# Shaping a minibinder for a UPF0223 family protein

The target is a UPF0223 family protein from Acholeplasmatales, or possibly one domain of it. Its site combines a largely nonpolar helical surface, edged with charged residues, and a loop near the N-terminus.

Target sequence: MKNKNYDIDFELFTVEEVVKIVGFFKLIEDAKTKRIDKDLLIRKYKEYRSIINSIALEKKYDRMLYEKSGVSIYHTIKNLH

Starting binder, 69 residues: SERIYRLAMRLLNYLVENGVRSYLRRENIRRFLRDEGFSREEIEEVMRDEEARRLLERVVREFARDLAQ

This is the structural model for those sequences.
């Protein structure tokens, strides 16, 4: 389904990396309505950032996810306390 | 191979949306293809294509591994 697809720059990443990126986006979306283990979320966030390795892409994907799902990665991580 | 890669990304989105933990078997990949509108003949063509099948199976395995926390 096109409207539910994440807009990821697939040419920049391996299959394993894309799986981790998509999994992280899903985890952030789940955190909107479910209690998520903070240590898990922090661990996946660090892994995500290391894969993306670009502040510009982080901003691009944060905007994309907000437009798609109404959640912000930055706010989700910031509010873990 | 670009077409097959894009199909693999559609499978990944399908797994995310449906949350199906039992998608580790070929039967579930066939089910995905059917739900995406592939005919019986097209599904068998995909499943006989070793590169396509292995990539789709790899997506399922990697997604399951990522969910195992």
């Amino acid at each position: 389904m096109k409207n539910k697809n994440y807009d990821i720059d697939f040419e920049l990443f391996t299959v394993e990396e894309v799986v981790k990126i998509v999994g992280f986006f899903k985890l952030i979306e789940d955190a909107k309505t479910k209690r998520i283990d903070k240590d898990l979320l922090i661990r996946k966030y660090k892994e995500y950032r290391s894969i993306i390795n670009s502040i510009a892409l982080e901003k691009k994907y944060d905007r994309m996810l907000y437009e798609k799902s109404g959640v912000s990665i930055y706010h989700t991580i910031k509010n873990l306390h | 191979s670009e077409r097959i890669y894009r199909l693999a990304m559609r499978l990944l989105n399908y797994l995310v949306e449906n949350g199906v933990r039992s998608y580790l078997r070929r039967e579930n990949i066939r089910r995905f293809l059917r739900d995406e509108g592939f005919s019986r003949e097209e599904i068998e063509e995909v499943m006989r294509d070793e590169e396509a099948r292995r990539l789709l199976e790899r997506v399922v395995r990697e997604f399951a591994r990522d969910l195992a926390q």

Initially, the binder's first helix lies against target Asn5, Phe10, Val18, Val19, Val22 and Lys26, while its fourth meets Glu16, Val19 and Lys44. All structures and binding changes here come from prediction, not laboratory measurement. Each round makes substitutions in the binder and compares the result with the parent sequence, the best design so far.

## Glycine in place of Glu27, aspartate in place of Glu36

What comes of shortening these acidic residues in the second helix? The pair is expected to leave affinity about the same, and the parent sequence stays. Neither position touches the target steadily, before or after.

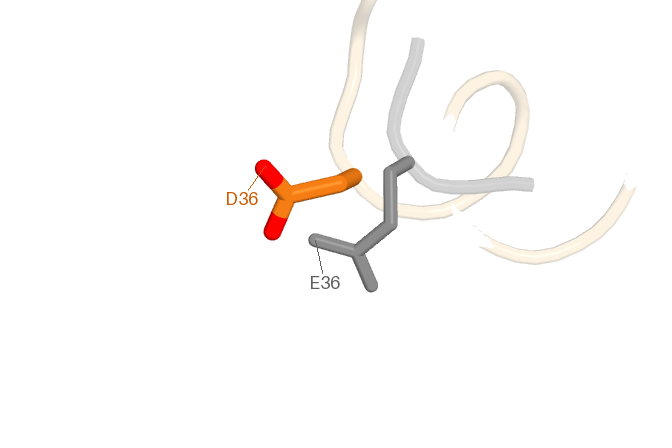
Aspartate in place of Glu36, with no target residue near enough to draw; close-ups show old side chains gray, new ones orange and target residues blue. Throughout, dashed lines are the polar contacts of just the one model drawn; the text counts only contacts that most of the models share.

## Threonine in place of Val59, glutamate in place of Asp66

How does the fourth helix take a hydroxyl and a longer acid? The substitutions are expected to reduce affinity and are dropped. Val59 grazes target Val15 and Val19, while Asp66 forms a salt bridge with Lys44 near the like-charged Glu47. The variant has no reliable placement, but a hydroxyl may suit those valines poorly.

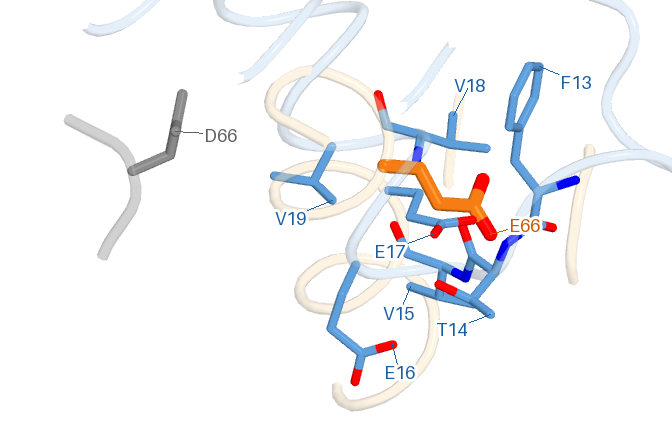
Glutamate in place of Asp66, overlaid on the earlier pose, near target Val15, Glu16 and Val19.

## Serine in place of Asn13, leucine in place of Val59, lysine in place of Glu62

What if a charge reversal accompanies two changes of size? The trio is expected to reduce affinity, so it is discarded. In the parent sequence, Asn13 hydrogen-bonds to target Asn5, and Glu62 sits against the like-charged Glu16. Lysine looks complementary there, but the variant's position is uncertain, and the larger Leu59 or shorter Ser13 could obscure any benefit.

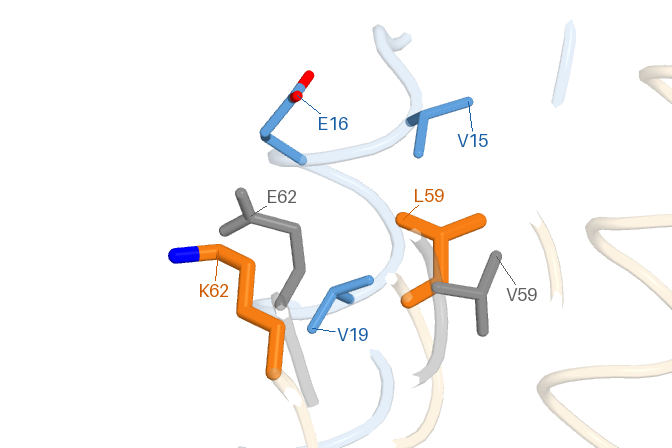
Lysine in place of Glu62 and leucine in place of Val59, beside target Val15, Glu16 and Val19.

## Leucine in place of Met9, phenylalanine in place of Asn13

Does a more hydrophobic first helix help? This combination is expected to reduce affinity and is set aside. Met9 rests on target Phe10 and Val18, and phenylalanine cannot reproduce Asn13's hydrogen bond. With no dependable model of the complex, the cause stays open.

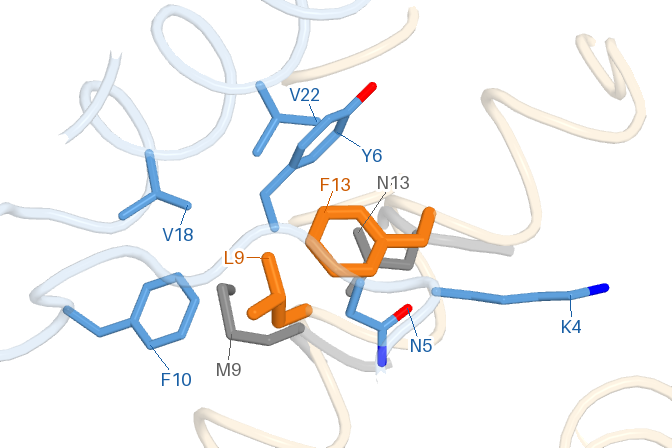
Phenylalanine in place of Asn13 and leucine in place of Met9, near target Asn5, Tyr6 and Phe10.

## Glutamine in place of Tyr5, leucine in place of Met9

And if that leucine comes with the loss of a nearby ring? These substitutions are expected to enhance affinity, and both enter the parent sequence. Gln5 only brushes target Phe10, where tyrosine made fuller contact. Leu9 keeps Phe10 but loses Val18, and binder Ala8 now reaches Phe10 too. Less bulk may let the helix settle around that ring.

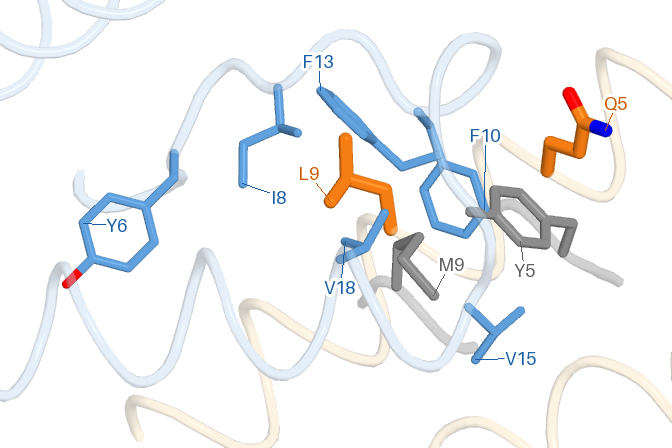
Leucine in place of Met9 and glutamine in place of Tyr5, around target Ile8, Phe10 and Val18.

## Phenylalanine in place of Ala8, serine in place of Asn13

What happens when one first-helix residue grows and another shrinks? The pair is expected to reduce affinity sharply and is not kept. Ala8 lies against target Phe10, possibly leaving no room for a ring. Serine may also miss the hydrogen bond Asn13 now makes to the backbone of target Tyr6. Both ideas are tentative, as the variant docks unconvincingly.

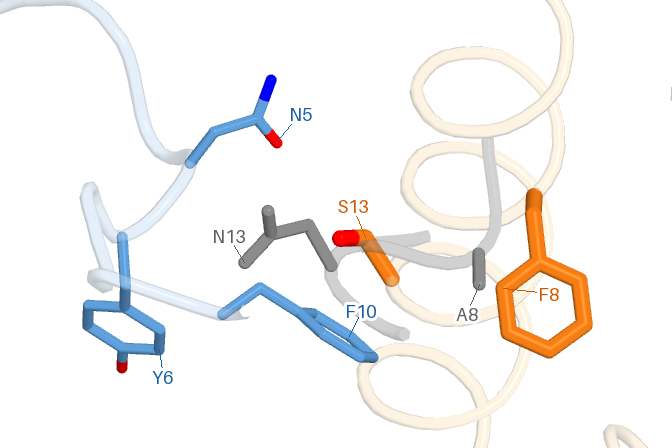
Serine in place of Asn13 and phenylalanine in place of Ala8, overlaid on the earlier pose, with target Asn5, Tyr6 and Phe10.

## Tyrosine in place of Asn13, valine in place of Glu62

How do a ring on the first helix and a branched residue on the fourth fare? They are expected to reduce affinity, leaving the parent sequence in place. Valine removes the like charge beside target Glu16 but fits helices less readily, and tyrosine replaces the amide bonded to target Tyr6. The uncertain complex cannot separate these effects.

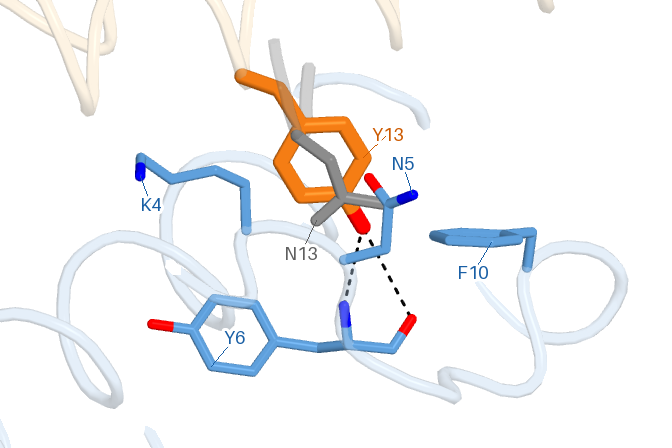
Tyrosine in place of Asn13, near target Asn5, Tyr6 and Phe10.

## Glutamate in place of Arg58, alanine in place of Glu62

What about rearranging the fourth helix's charges? This is expected to enhance affinity, and both substitutions carry forward. Glu58 leans on target Val15 as arginine did. Ala62 gives up Val19 but still touches Glu16, now without a competing negative charge. Relieved repulsion is a plausible reason, though neither substitution is tested alone.

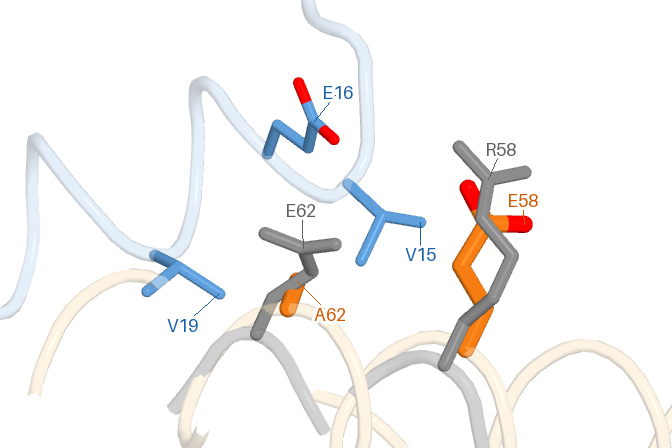
Alanine in place of Glu62 and glutamate in place of Arg58, facing target Val15, Glu16 and Val19.

## Glutamine in place of Arg61, lysine in place of Phe63

Do the residues flanking Ala62 matter? The pair is expected to reduce affinity greatly and is abandoned. Arg61 has no lasting target contact, and Phe63 merely skims target Val19, so contacts explain little. The variant finds no clear pose; perhaps the ring supports the binder's own fold.

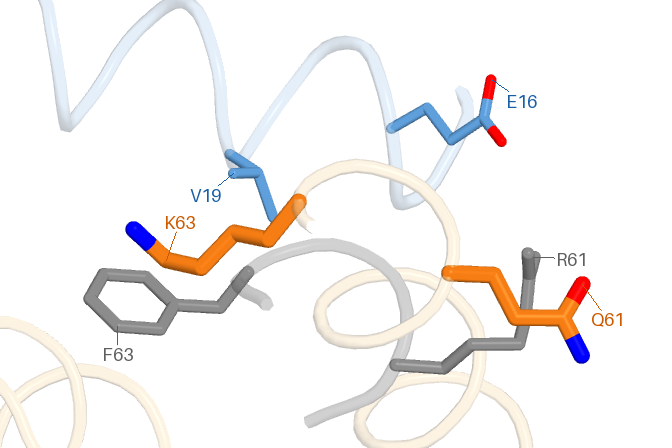
Glutamine in place of Arg61 and lysine in place of Phe63, overlaid on the earlier pose, near target Glu16 and Val19.

## Lysine in place of Gln5, tyrosine in place of Phe63

What does adding a charge and a hydroxyl do? Affinity is expected to hold roughly steady, and neither is adopted. Lys5 lies on target Phe10 as Gln5 does in the parent sequence, and Tyr63 still just reaches Val19. Both positions seem to tolerate these similarly sized replacements.

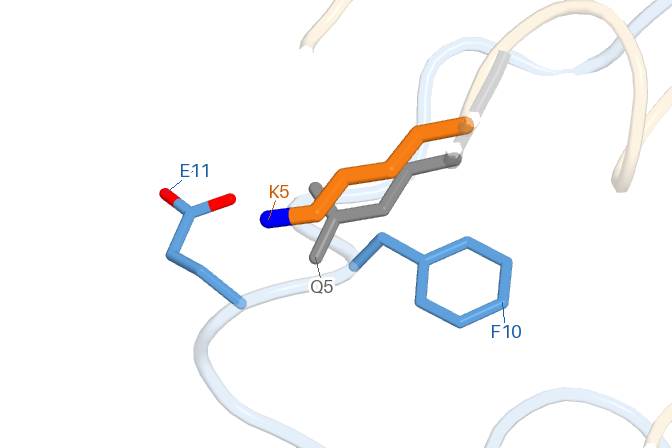
Lysine in place of Gln5, beside target Phe10 and Glu11.

## Alanine in place of Leu12, tyrosine in place of Phe63

What if that tyrosine accompanies a trimmed first helix? This is expected to reduce affinity steeply, and the variant is dropped. Leu12 covers target Val18, Val19 and Val22, a patch alanine is probably too short to fill. No trustworthy pose emerges, but Tyr63 appeared harmless last round, so suspicion falls on Ala12.

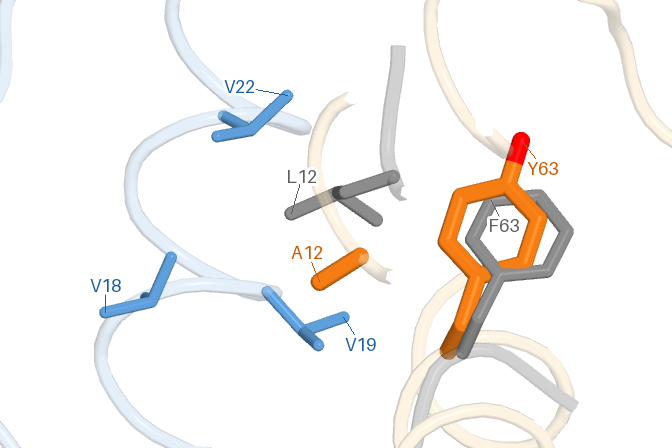
Alanine in place of Leu12 and tyrosine in place of Phe63, by target Val18, Val19 and Val22.

## Isoleucine in place of Leu9, valine in place of Ala62

How do side chains that branch next to the backbone perform? Together they are expected to reduce affinity severely, so neither stays. Leu9 now nestles against target Ile8 and Phe10, and Ala62 against Glu16. Branching could crowd either spot, although the variant's placement is too doubtful to tell.

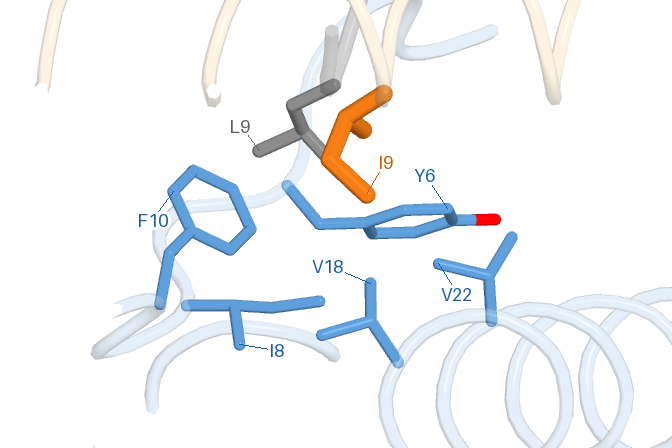
Isoleucine in place of Leu9, near target Ile8, Phe10 and Val18.

## Valine in place of Leu12, tyrosine in place of Phe63, asparagine in place of Asp66

What about a gentler trim, the same tyrosine and a neutralized acid? The set is expected to enhance affinity and becomes the parent sequence. Val12 retains target Val19 and Val22 while releasing Val18. Tyr63 still grazes Val19, and Asn66 rests on it, as Asp66 does by this stage. Binder Asn13 gains packing against Tyr6, and Val16 against Val22 and Gly23. Valine may let the helix sit closer while still covering the patch, but the credit is shared.

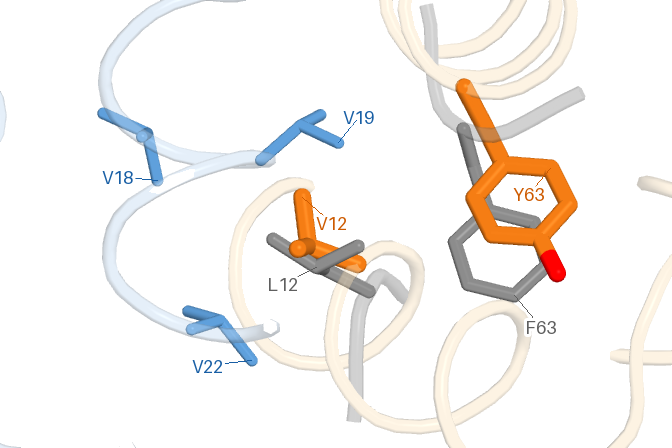
Valine in place of Leu12 and tyrosine in place of Phe63, by target Val18, Val19 and Val22.

## Phenylalanine in place of Asn13, tyrosine in place of Asn66

What follows from exchanging an amide for a ring on each contacting helix? The pair is expected to enhance affinity greatly, and both are kept. Where Asn13 touched target Tyr6, Phe13 gathers Met1, Tyr6, Ile8 and Val22. Tyr66 extends from Val19 to Lys20, and binder Arg65 gains Glu16. The rings probably bury more nonpolar surface. Phe13 also appeared in a poorer variant earlier, so its value may depend on intervening substitutions or on Tyr66.

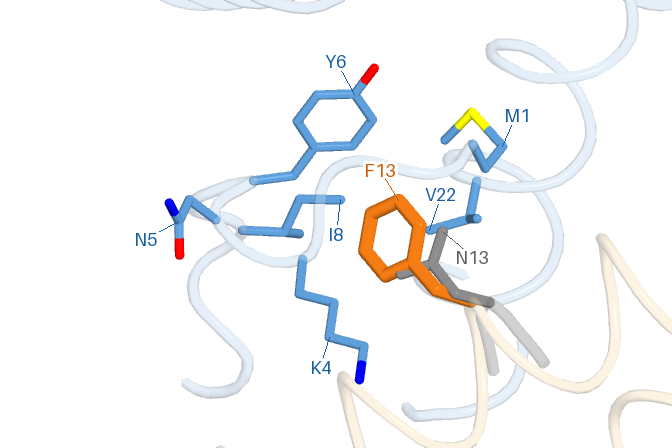
Phenylalanine in place of Asn13, among target Met1, Tyr6, Ile8 and Val22.

## Tyrosine in place of Leu9, leucine in place of Val16

Is there room for more bulk on the first helix? These substitutions are expected to reduce affinity markedly and are discarded. Tyr9 keeps target Phe10 but trades Ile8 for Val18, while Leu16 meets Val22, Gly23 and Lys26 as valine did. Binder Tyr66 gains a hydrogen bond to Gly23's backbone, yet binder Ala8, Phe13 and Glu58 lose Phe10, Ile8 and Val15, respectively. The added volume seems to shift the whole binder.

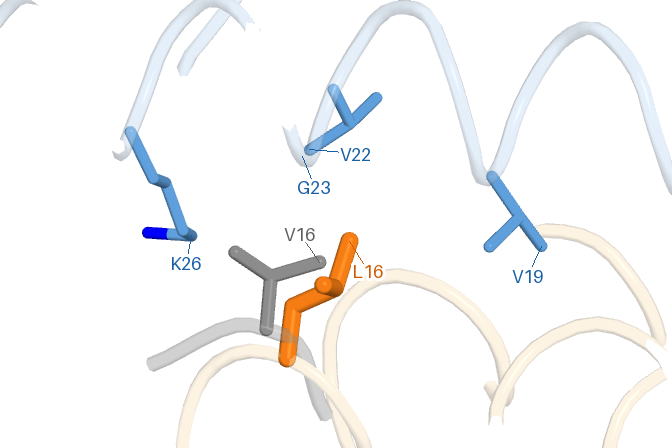
Leucine in place of Val16, beside target Val22, Gly23 and Lys26.

## Aspartate in place of Glu17, lysine in place of Arg65

What if side chains change but their charges stay? Affinity is expected to remain similar, and the parent sequence stands. Lys65 preserves arginine's salt bridge with target Glu16. Asp17 loses glutamate's bridge to Lys26, touching Met1 and approaching the like-charged Glu29 instead, which suggests that bridge is dispensable.

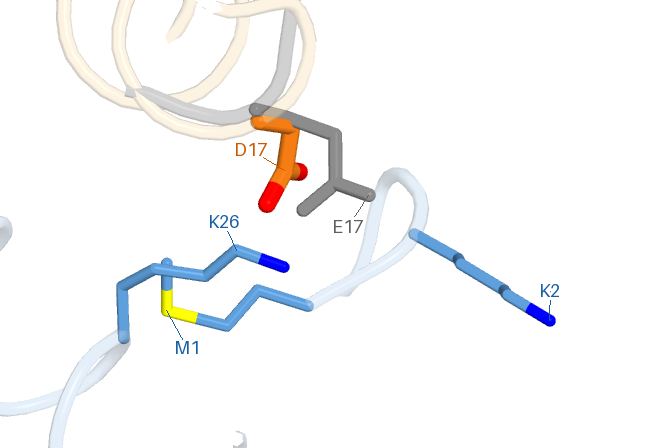
Aspartate in place of Glu17, near target Met1, Lys2 and Lys26.

## What the target wants

The best design overall comes from the round pairing Phe13 with Tyr66. Its modelled interface is confident, and its predicted binding is far stronger than the starting binder's.

Final sequence: SERIQRLALRLVFYLVENGVRSYLRRENIRRFLRDEGFSREEIEEVMRDEEARRLLEEVVRAYARYLAQ

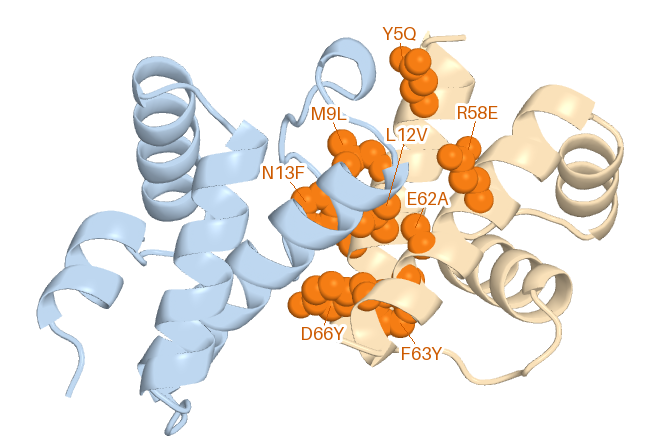
The final complex, with the target pale blue, the binder pale orange and side chains that differ from the start as orange spheres.

The predictions favor a closely fitted, mostly nonpolar first helix. Binder Gln5, Ala8 and Leu9 surround target Phe10, with lysine also tolerated at position 5. Compact Val12 and Val16 span the surface from target Val18 to Gly23, and in this setting an aromatic at position 13 fills the space between Val22 and the N-terminal loop.

On the fourth helix, they favor binder Glu58 and Val59 against target Val15, a small neutral residue at position 62, a positive one at 65 to pair with target Glu16, and tyrosine at 66 across target Val19 and Lys20. Position 63 appears best left aromatic.

They disfavor designs with extra bulk at positions 8, 9 or 16, isoleucine at 9, alanine at 12, valine at 62 or lysine at 63. Each of these came with another substitution, so the warnings apply most firmly to the combinations tried.